# Sequence changes in a nanobody against an Imm33 domain-containing protein

The target was an immunity protein Imm33 domain-containing protein.

Target sequence: MNNFGFVLATKMLVDGKRKVRYMYHEETDNPQDSGWRFFCGDEDDEYVNNPDNIAIYDINTILDIDKSILPYLDSATGTAFEREDENSTFIVSPDFNPDGEEG

Starting nanobody, numbered sequentially: QVQLVESGGGLVQAGGSLRLSCAASGFTIIYYPTYWYRQAPGKEREWVAAIRSLFGSTRYADSVKGRFTISRDNAKNTVYLQMNSLKPEDTAVYYCNVRFYYSARGKSEYWGQGTQVTVSA

Predicted structure:
């Protein structure tokens, strides 16, 4: 996917070749940033708060690890998906509010 | 631990300006969006502005567009809200907020203590 833009993912996911268990699509004004963020589900606050644990990747790097995300990649911004384990179907994650309350 | 500390509030006359600061510690602001909210007495807390991760694109509530500017200084790990052309209806406690989303159970939200802004007629 050559025009997708870059994604963020944790190094735990990519270096560990671990399947995606949480992902979300956030808005961006930079066409080089797809807005997609991927997590393997075993991260905690301390891990994600450390910027050295997160990096920029090509979407094909993530797809080579976990092809199950492919049907979700056309989802609108403001959507998050979660699953209990790597063999489960993703569901829309509740309580996802990346832009805060408006109005 | 994650902490957000707002400062820069005060009393100002209508038409004046203030700059609020939100000093962050325990995380780095570049990878996570940061928000300003406000709450006036007797009203629900309302979203004011957001600055997004990485490139820092910005969003504003309609009531503040053109008057307020959110920005950040990554070296100081600090988010700002520049408030110009202030009106009495901008009177509120202003809060900064960050949210982390990384798993089904990893949905964390942190708030600062707030800083009072009072705009007199």
């Amino acid at each position: 996917m050559n025009n997708f833009g870059f994604v963020l993912a944790t190094k735990m996911l990519v270096d560990g070749k671990r399947k995606v268990r949480y992902m979300y699509h956030e808005e961006t004004d930079n066409p080089q940033d797809s807005g997609w963020r991927f997590f393997c589900g075993d991260e905690d606050d301390e891990y994600v708060n450390n910027p050295d644990n997160i990096a920029i990747y090509d979407i094909n790097t993530i797809l080579d690890i976990d092809k199950s995300i492919l049907p979700y990649l056309d989802s609108a911004t403001g959507t998050a998906f979660e699953r209990e384990d790597e063999n489960s179907t993703f569901i829309v994650s509740p309580d996802f509010n990346p832009d805060g309350e408006e109005g | 631990q994650v902490q957000l500390v707002e400062s820069g509030g005060g009393l100002v006359q209508a038409g004046g300006s203030l700059r609020l600061s939100c000093a962050a510690s325990g995380f780095t602001i570049i990878y996570y969006p940061t928000y300003w909210y406000r709450q006036a007495p007797g009203k629900e807390r309302e979203w004011v502005a957001a600055i997004r991760s990485l490139f820092g694109s910005t969003r504003y509530a309609d009531s503040v567009k053109g008057r307020f500017t959110i920005s950040r200084d990554n070296a100081k790990n600090t988010v700002y809200l520049q408030m110009n052309s202030l009106k009495p209806e901008d009177t509120a406690v202003y809060y900064c907020n960050v949210r982390f989303y990384y798993s089904a159970r990893g949905k964390s939200e942190y708030w600062g203590q707030g800083t009072q802004v009072t705009v007199s007629a």

All structures and binding outcomes described here were computed rather than measured.

## 1. F100L/A104S

With F100L/A104S in CDR3, the binder was predicted to bind less tightly than the starting design. F100 had packed against target N49, which the smaller leucine only grazed, while S104 kept alanine's contact with target E82. Binder K107 also lost its salt bridge to E82 and its hydrogen bonds to target S93 and P94, which may explain the decline.

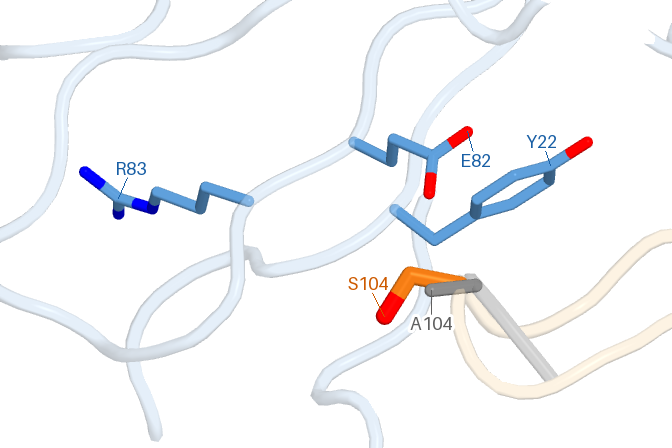
A104S near target Y22, E82 and R83, with the old side chain gray, the new one orange and target residues blue. Each close-up shows one of several predicted models, with close polar atoms joined by dashes; only those that persist from model to model count as bonds in the text.

## 2. R52Y/G106R

The predicted outcome of R52Y/G106R was improved engagement, and both changes were carried forward. In CDR2, R52 had formed salt bridges with target E27 and D99; tyrosine instead packed against E26 and E27, and binder P33 and S53 gained contacts with E26. In CDR3, R106 brought a positive charge to the edge of target E43 and D44. Either change could have supplied the gain.

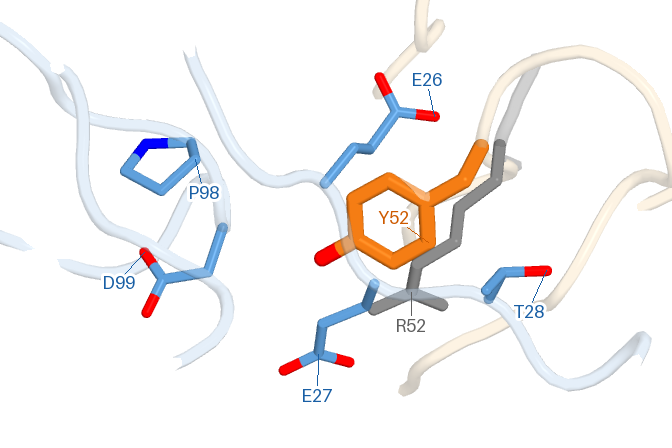
R52Y near target E26, E27 and D99.

## 3. T28S/Y32F/Y52S/R105G

Once T28S/Y32F/Y52S/R105G was in the sequence, predicted affinity was lower than for the best design so far. In CDR1, S28 still met target P51, but F32 lacked the hydroxyl that had bonded to the backbone of target V48. S52 traded packing on target E27 for a hydrogen bond, and G105 lost arginine's bond to target G41. These losses may have outweighed the new contacts.

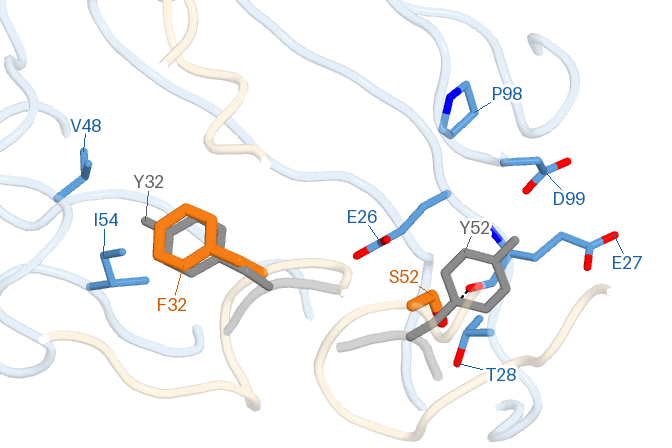
Y52S and Y32F with target E26, E27, V48 and I54.

## 4. S53K/S57N

S53K/S57N in CDR2 left the nanobody a far weaker binder in the predictions, with no reliable placement on the target. S53 had hydrogen-bonded to target E26 and R37, and S57 to the backbone of D29. Larger side chains may not have fitted, and lysine could have been repelled by R37.

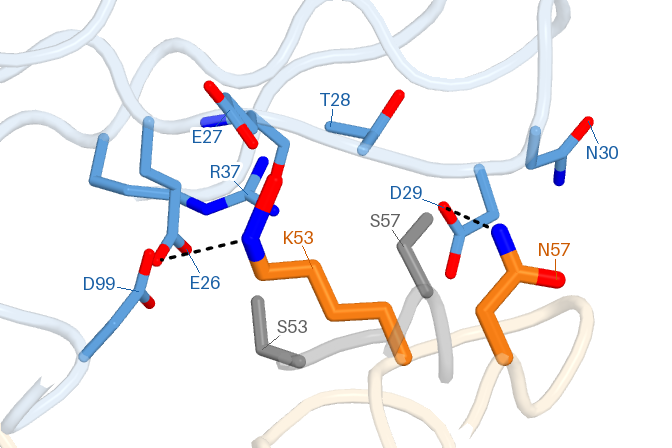
S53K and S57N with target E26, D29 and R37.

## 5. L54V/S103V

With L54V/S103V, the binder was expected to bind far less tightly. L54 in CDR2 had packed against target L8 and I56, and S103 in CDR3 against target G41. Valine might have fallen short of the hydrophobic pair or crowded CDR3, but the modelled complex was too uncertain to tell.

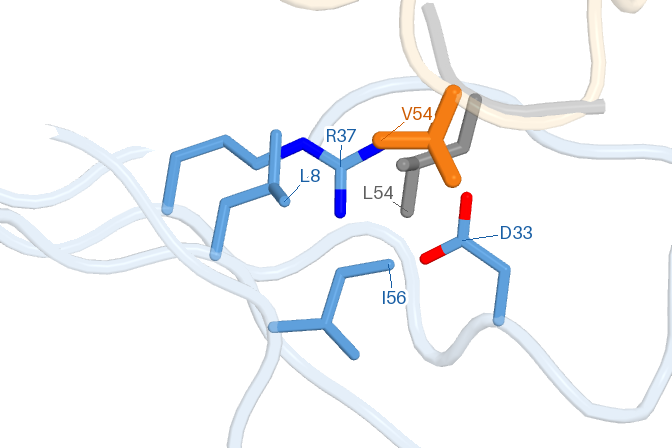
L54V near target L8, D33 and I56.

## 6. S57E/R99H

The computed outcome of S57E/R99H was a large loss of engagement, without a dependable bound structure. Glutamate introduced a negative charge where S57 had lain against target D29, suggesting repulsion. In CDR3, histidine may have been too short to preserve R99's hydrogen bond to the backbone of target N97.

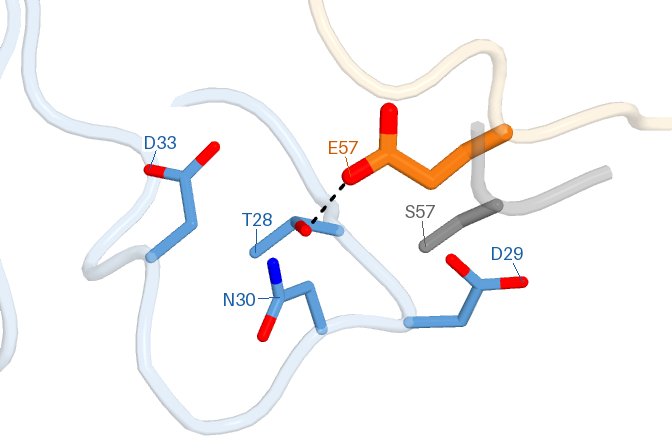
S57E near target T28, D29 and D33.

## 7. Y52R/Y102K

Once Y52R/Y102K was introduced, predicted affinity was much lower, and the binder could not be placed with confidence. Y102 in CDR3 had packed among target F39, E43, D44, D45 and V48. Since the starting design had accommodated R52, losing the ring at 102 was the likelier cause, even though lysine's charge complemented the nearby acids.

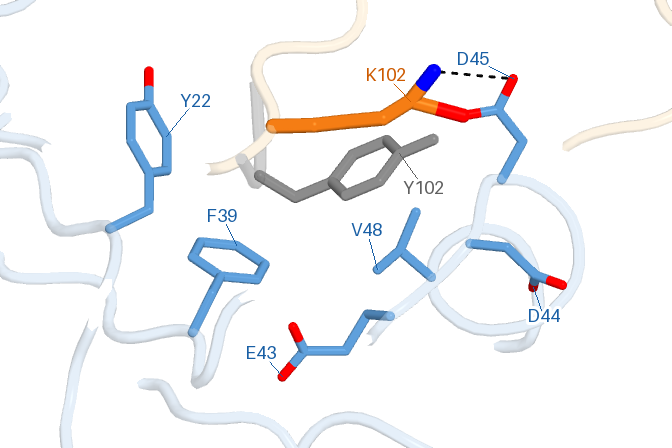
Y102K near target F39, D45 and V48.

## 8. Y35E/F55H/Y101S/A104Y

Y35E/F55H/Y101S/A104Y made the nanobody a much weaker predicted binder, with no trustworthy complex. Each CDR had an aromatic contact replaced: Y35 on target P98 and D99, F55 on target N30 and D33, and Y101 on target Y22, Y24, F96 and N97. Y104 also added bulk where alanine had met target E82. The individual effects could not be separated.

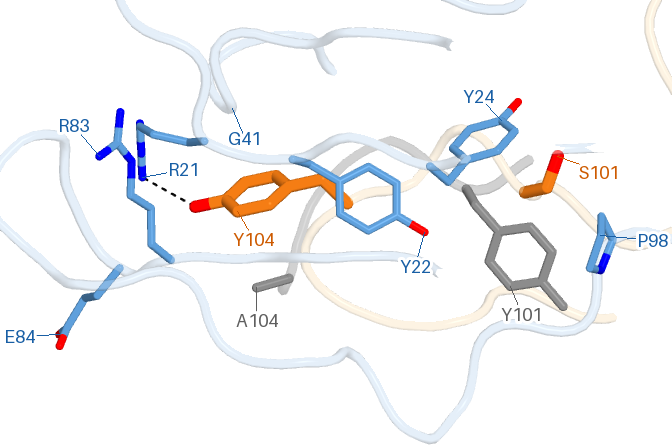
Y101S and A104Y with target R21, Y22, Y24 and E84.

## 9. R99N/R106F

With R99N/R106F, modelled binding was far less tight and the binder's position was unresolved. R99 had bonded to the backbone of target N97, whereas R106 had only brushed target E43 and D44. Removing two positive charges from CDR3 plausibly weakened attraction to this acidic target, and asparagine lacked arginine's reach.

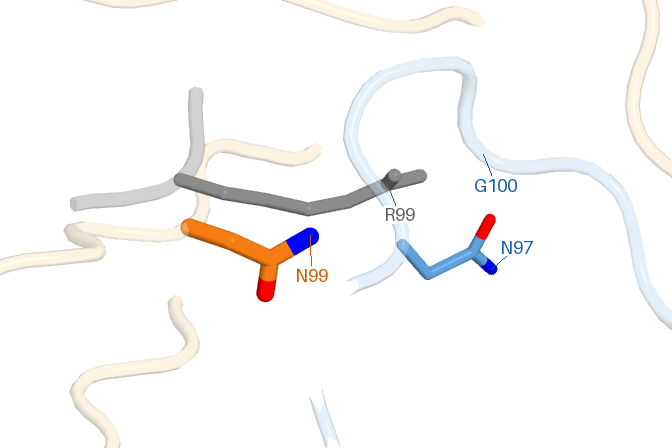
R99N near target N97 and G100.

## 10. Y102S/S103P

The predicted result of Y102S/S103P was a severe loss of engagement, and no reliable complex emerged. Serine was probably too small to fill the space that Y102 had occupied between target F39 and V48. Proline may also have distorted the loop where S103 had touched target G41.

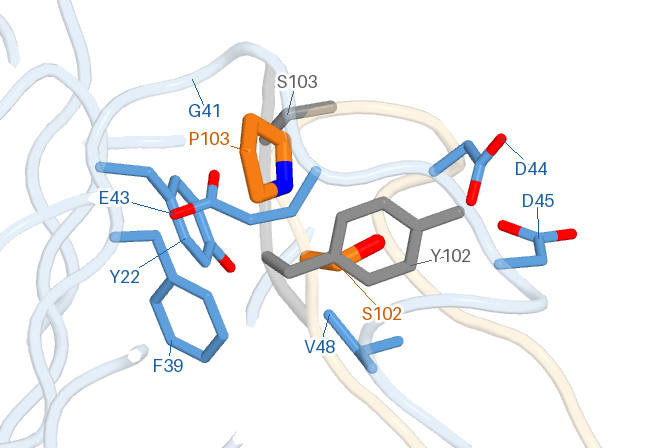
Y102S and S103P with target F39, G41, D45 and V48.

## 11. S103G/A104P

Once S103G/A104P was in place, predicted affinity was higher, and this became the best design so far. G103 gave up serine's contact with target G41, while P104 kept alanine's packing on target E82 and added Y22. An unfavorable approach of binder R105 to target R21 also disappeared. A flexible glycine beside a rigid proline may have favored a better-fitting turn.

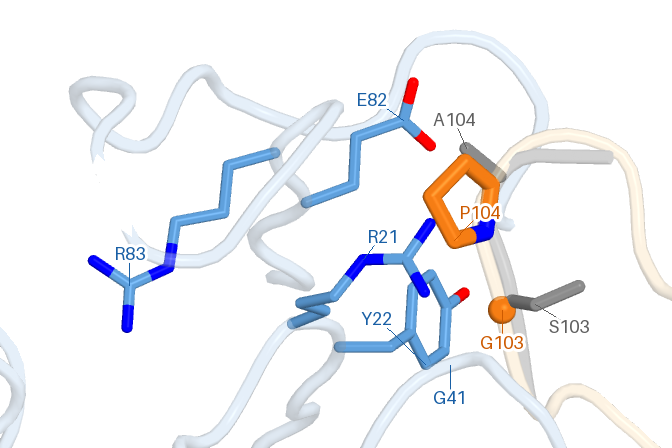
A104P and S103G with target R21, Y22, G41 and E82.

## 12. R59Y/R105N

R59Y/R105N left a binder computed to be far weaker. R59 in CDR2 had formed salt bridges with target E27 and D29, but tyrosine retained only packing on E27. R105 had by then paired with target E84, whereas asparagine merely grazed D95. Losing these charge pairs probably accounted for the fall.

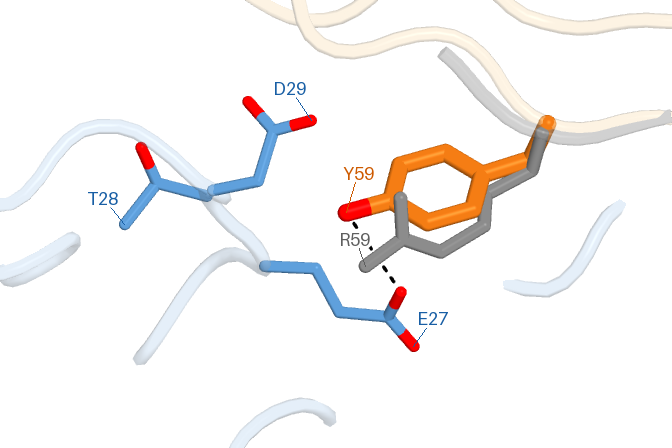
R59Y near target E27, T28 and D29.

## 13. Y31F/Y52H/F100N/Y102D

With Y31F/Y52H/F100N/Y102D, the binder was predicted to hold the target far less tightly, in no well-defined orientation. Y31 had packed on target L8, P51 and I54, Y52 on target E26 and E27, and F100 on target N49. Y102D was a particular suspect, because it both removed a ring and added negative charge beside target E43, D44 and D45.

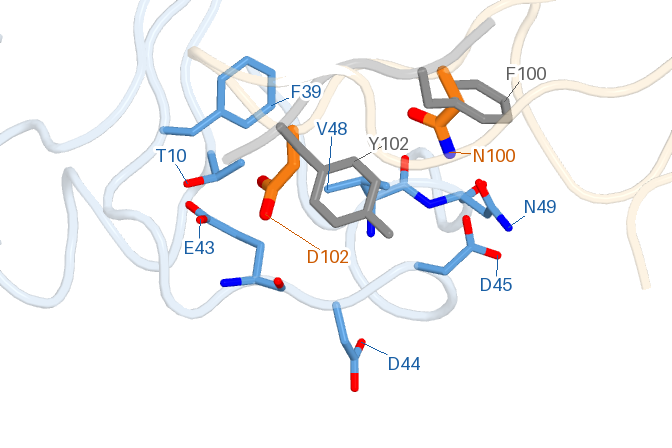
Y102D and F100N laid onto the earlier design's pose, with target F39, D45, V48 and N49.

## 14. G26P/T28S/F100L/Y102F

The modelled outcome of G26P/T28S/F100L/Y102F was an improvement, and all four changes were kept. F102 preserved tyrosine's packing without its hydrogen bond to target D45, suggesting that the ring mattered more than the hydroxyl. P26, S28 and L100 made only light contacts, but binder F27 and Y31 gained hydrogen bonds to the backbones of target N49 and I54, perhaps because CDR1 had settled differently. T28S and F100L had each appeared in a losing combination, and no single change could be credited.

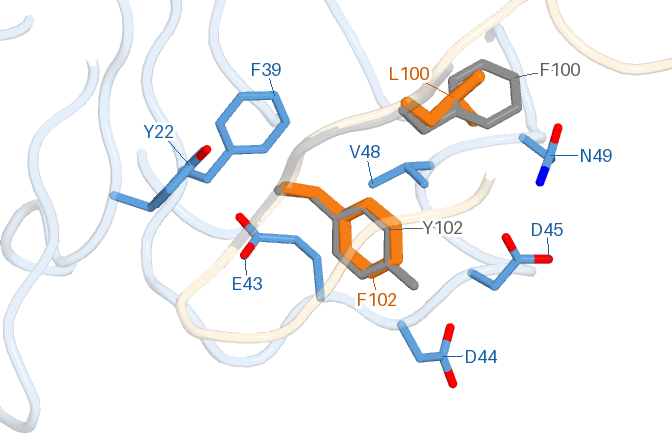
Y102F and F100L with target F39, D45, V48 and N49.

## 15. F55H/Y101H

Once F55H/Y101H was in the sequence, expected affinity was much lower, and the bound arrangement became uncertain. F55 had packed on target F6, N30 and D33. Y101 had lain among target Y22, Y24 and F96 while bonding to the backbone of N97. Histidine, smaller and more polar, was presumably a poor substitute at one or both sites.

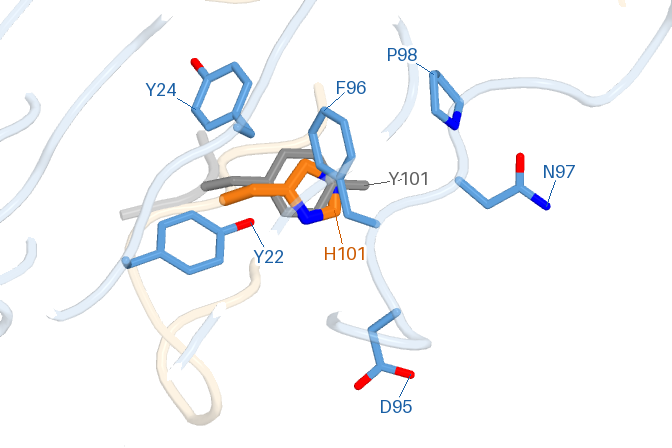
Y101H near target Y22, Y24, F96 and N97.

## 16. Y101R/S108E

Y101R/S108E left the nanobody a far weaker predicted binder. R101 still packed on target Y24 and F96 but lost Y22 and N97. In the same loop, E108 replaced serine's hydrogen bond to target D45 with a nearby like charge. Binder Y110 and Y35 also lost their bonds to target D45 and P98, so the disruption apparently spread.

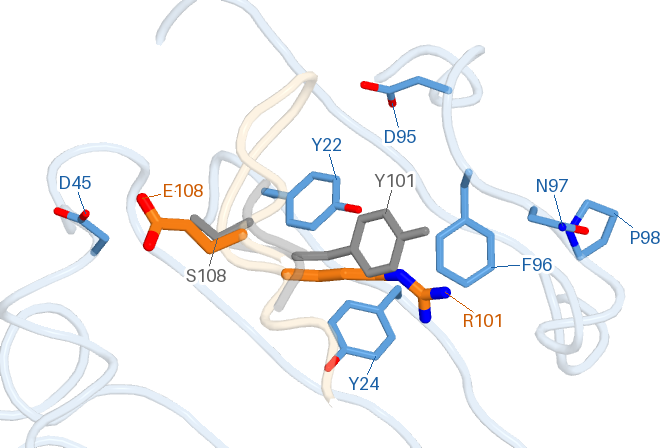
Y101R and S108E with target Y22, Y24, D45 and F96.

## The best design and what the predictions favored

The best design came from trial 14. It carried G26P/T28S/R52Y/F100L/Y102F/S103G/A104P/G106R and was predicted to bind far better than the start, with a confidently modelled interface.

Final sequence: QVQLVESGGGLVQAGGSLRLSCAASPFSIIYYPTYWYRQAPGKEREWVAAIYSLFGSTRYADSVKGRFTISRDNAKNTVYLQMNSLKPEDTAVYYCNVRLYFGPRRKSEYWGQGTQVTVSA

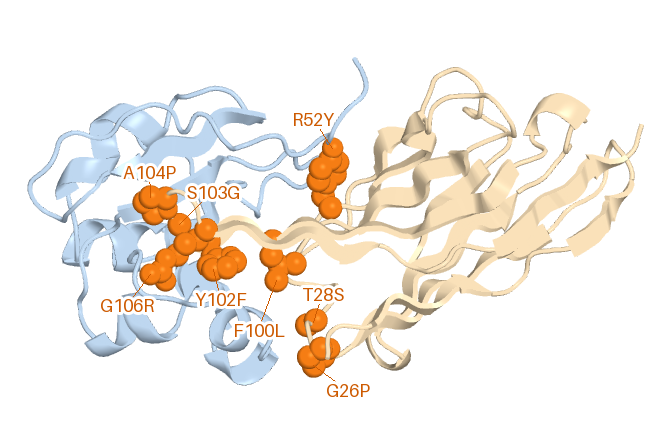
The final complex, with the target pale blue, the binder pale orange and side chains differing from the start as orange spheres.

The predictions favored aromatic packing supported by positive charge, although changes always came in groups, so individual roles remained inferences. In CDR3, they favored tyrosine at 101 against the target's aromatic cluster, phenylalanine or tyrosine at 102 against target F39 and V48, and a glycine–proline pair at 103 and 104. Binder Y31, Y32 and Y35 carried CDR1's packing and bonds to the target backbone, while Y52, L54 and F55 supplied CDR2's packing. The better designs also kept small hydrogen-bonding serines at 53, 57 and 108, and arginines at 59, 99, 105 and 106.

The predictions disfavored combinations that placed acidic side chains at binder positions 57, 102 or 108, enlarged those serines, removed those arginines, or exchanged the rings at 101 and 102 for smaller polar or charged residues.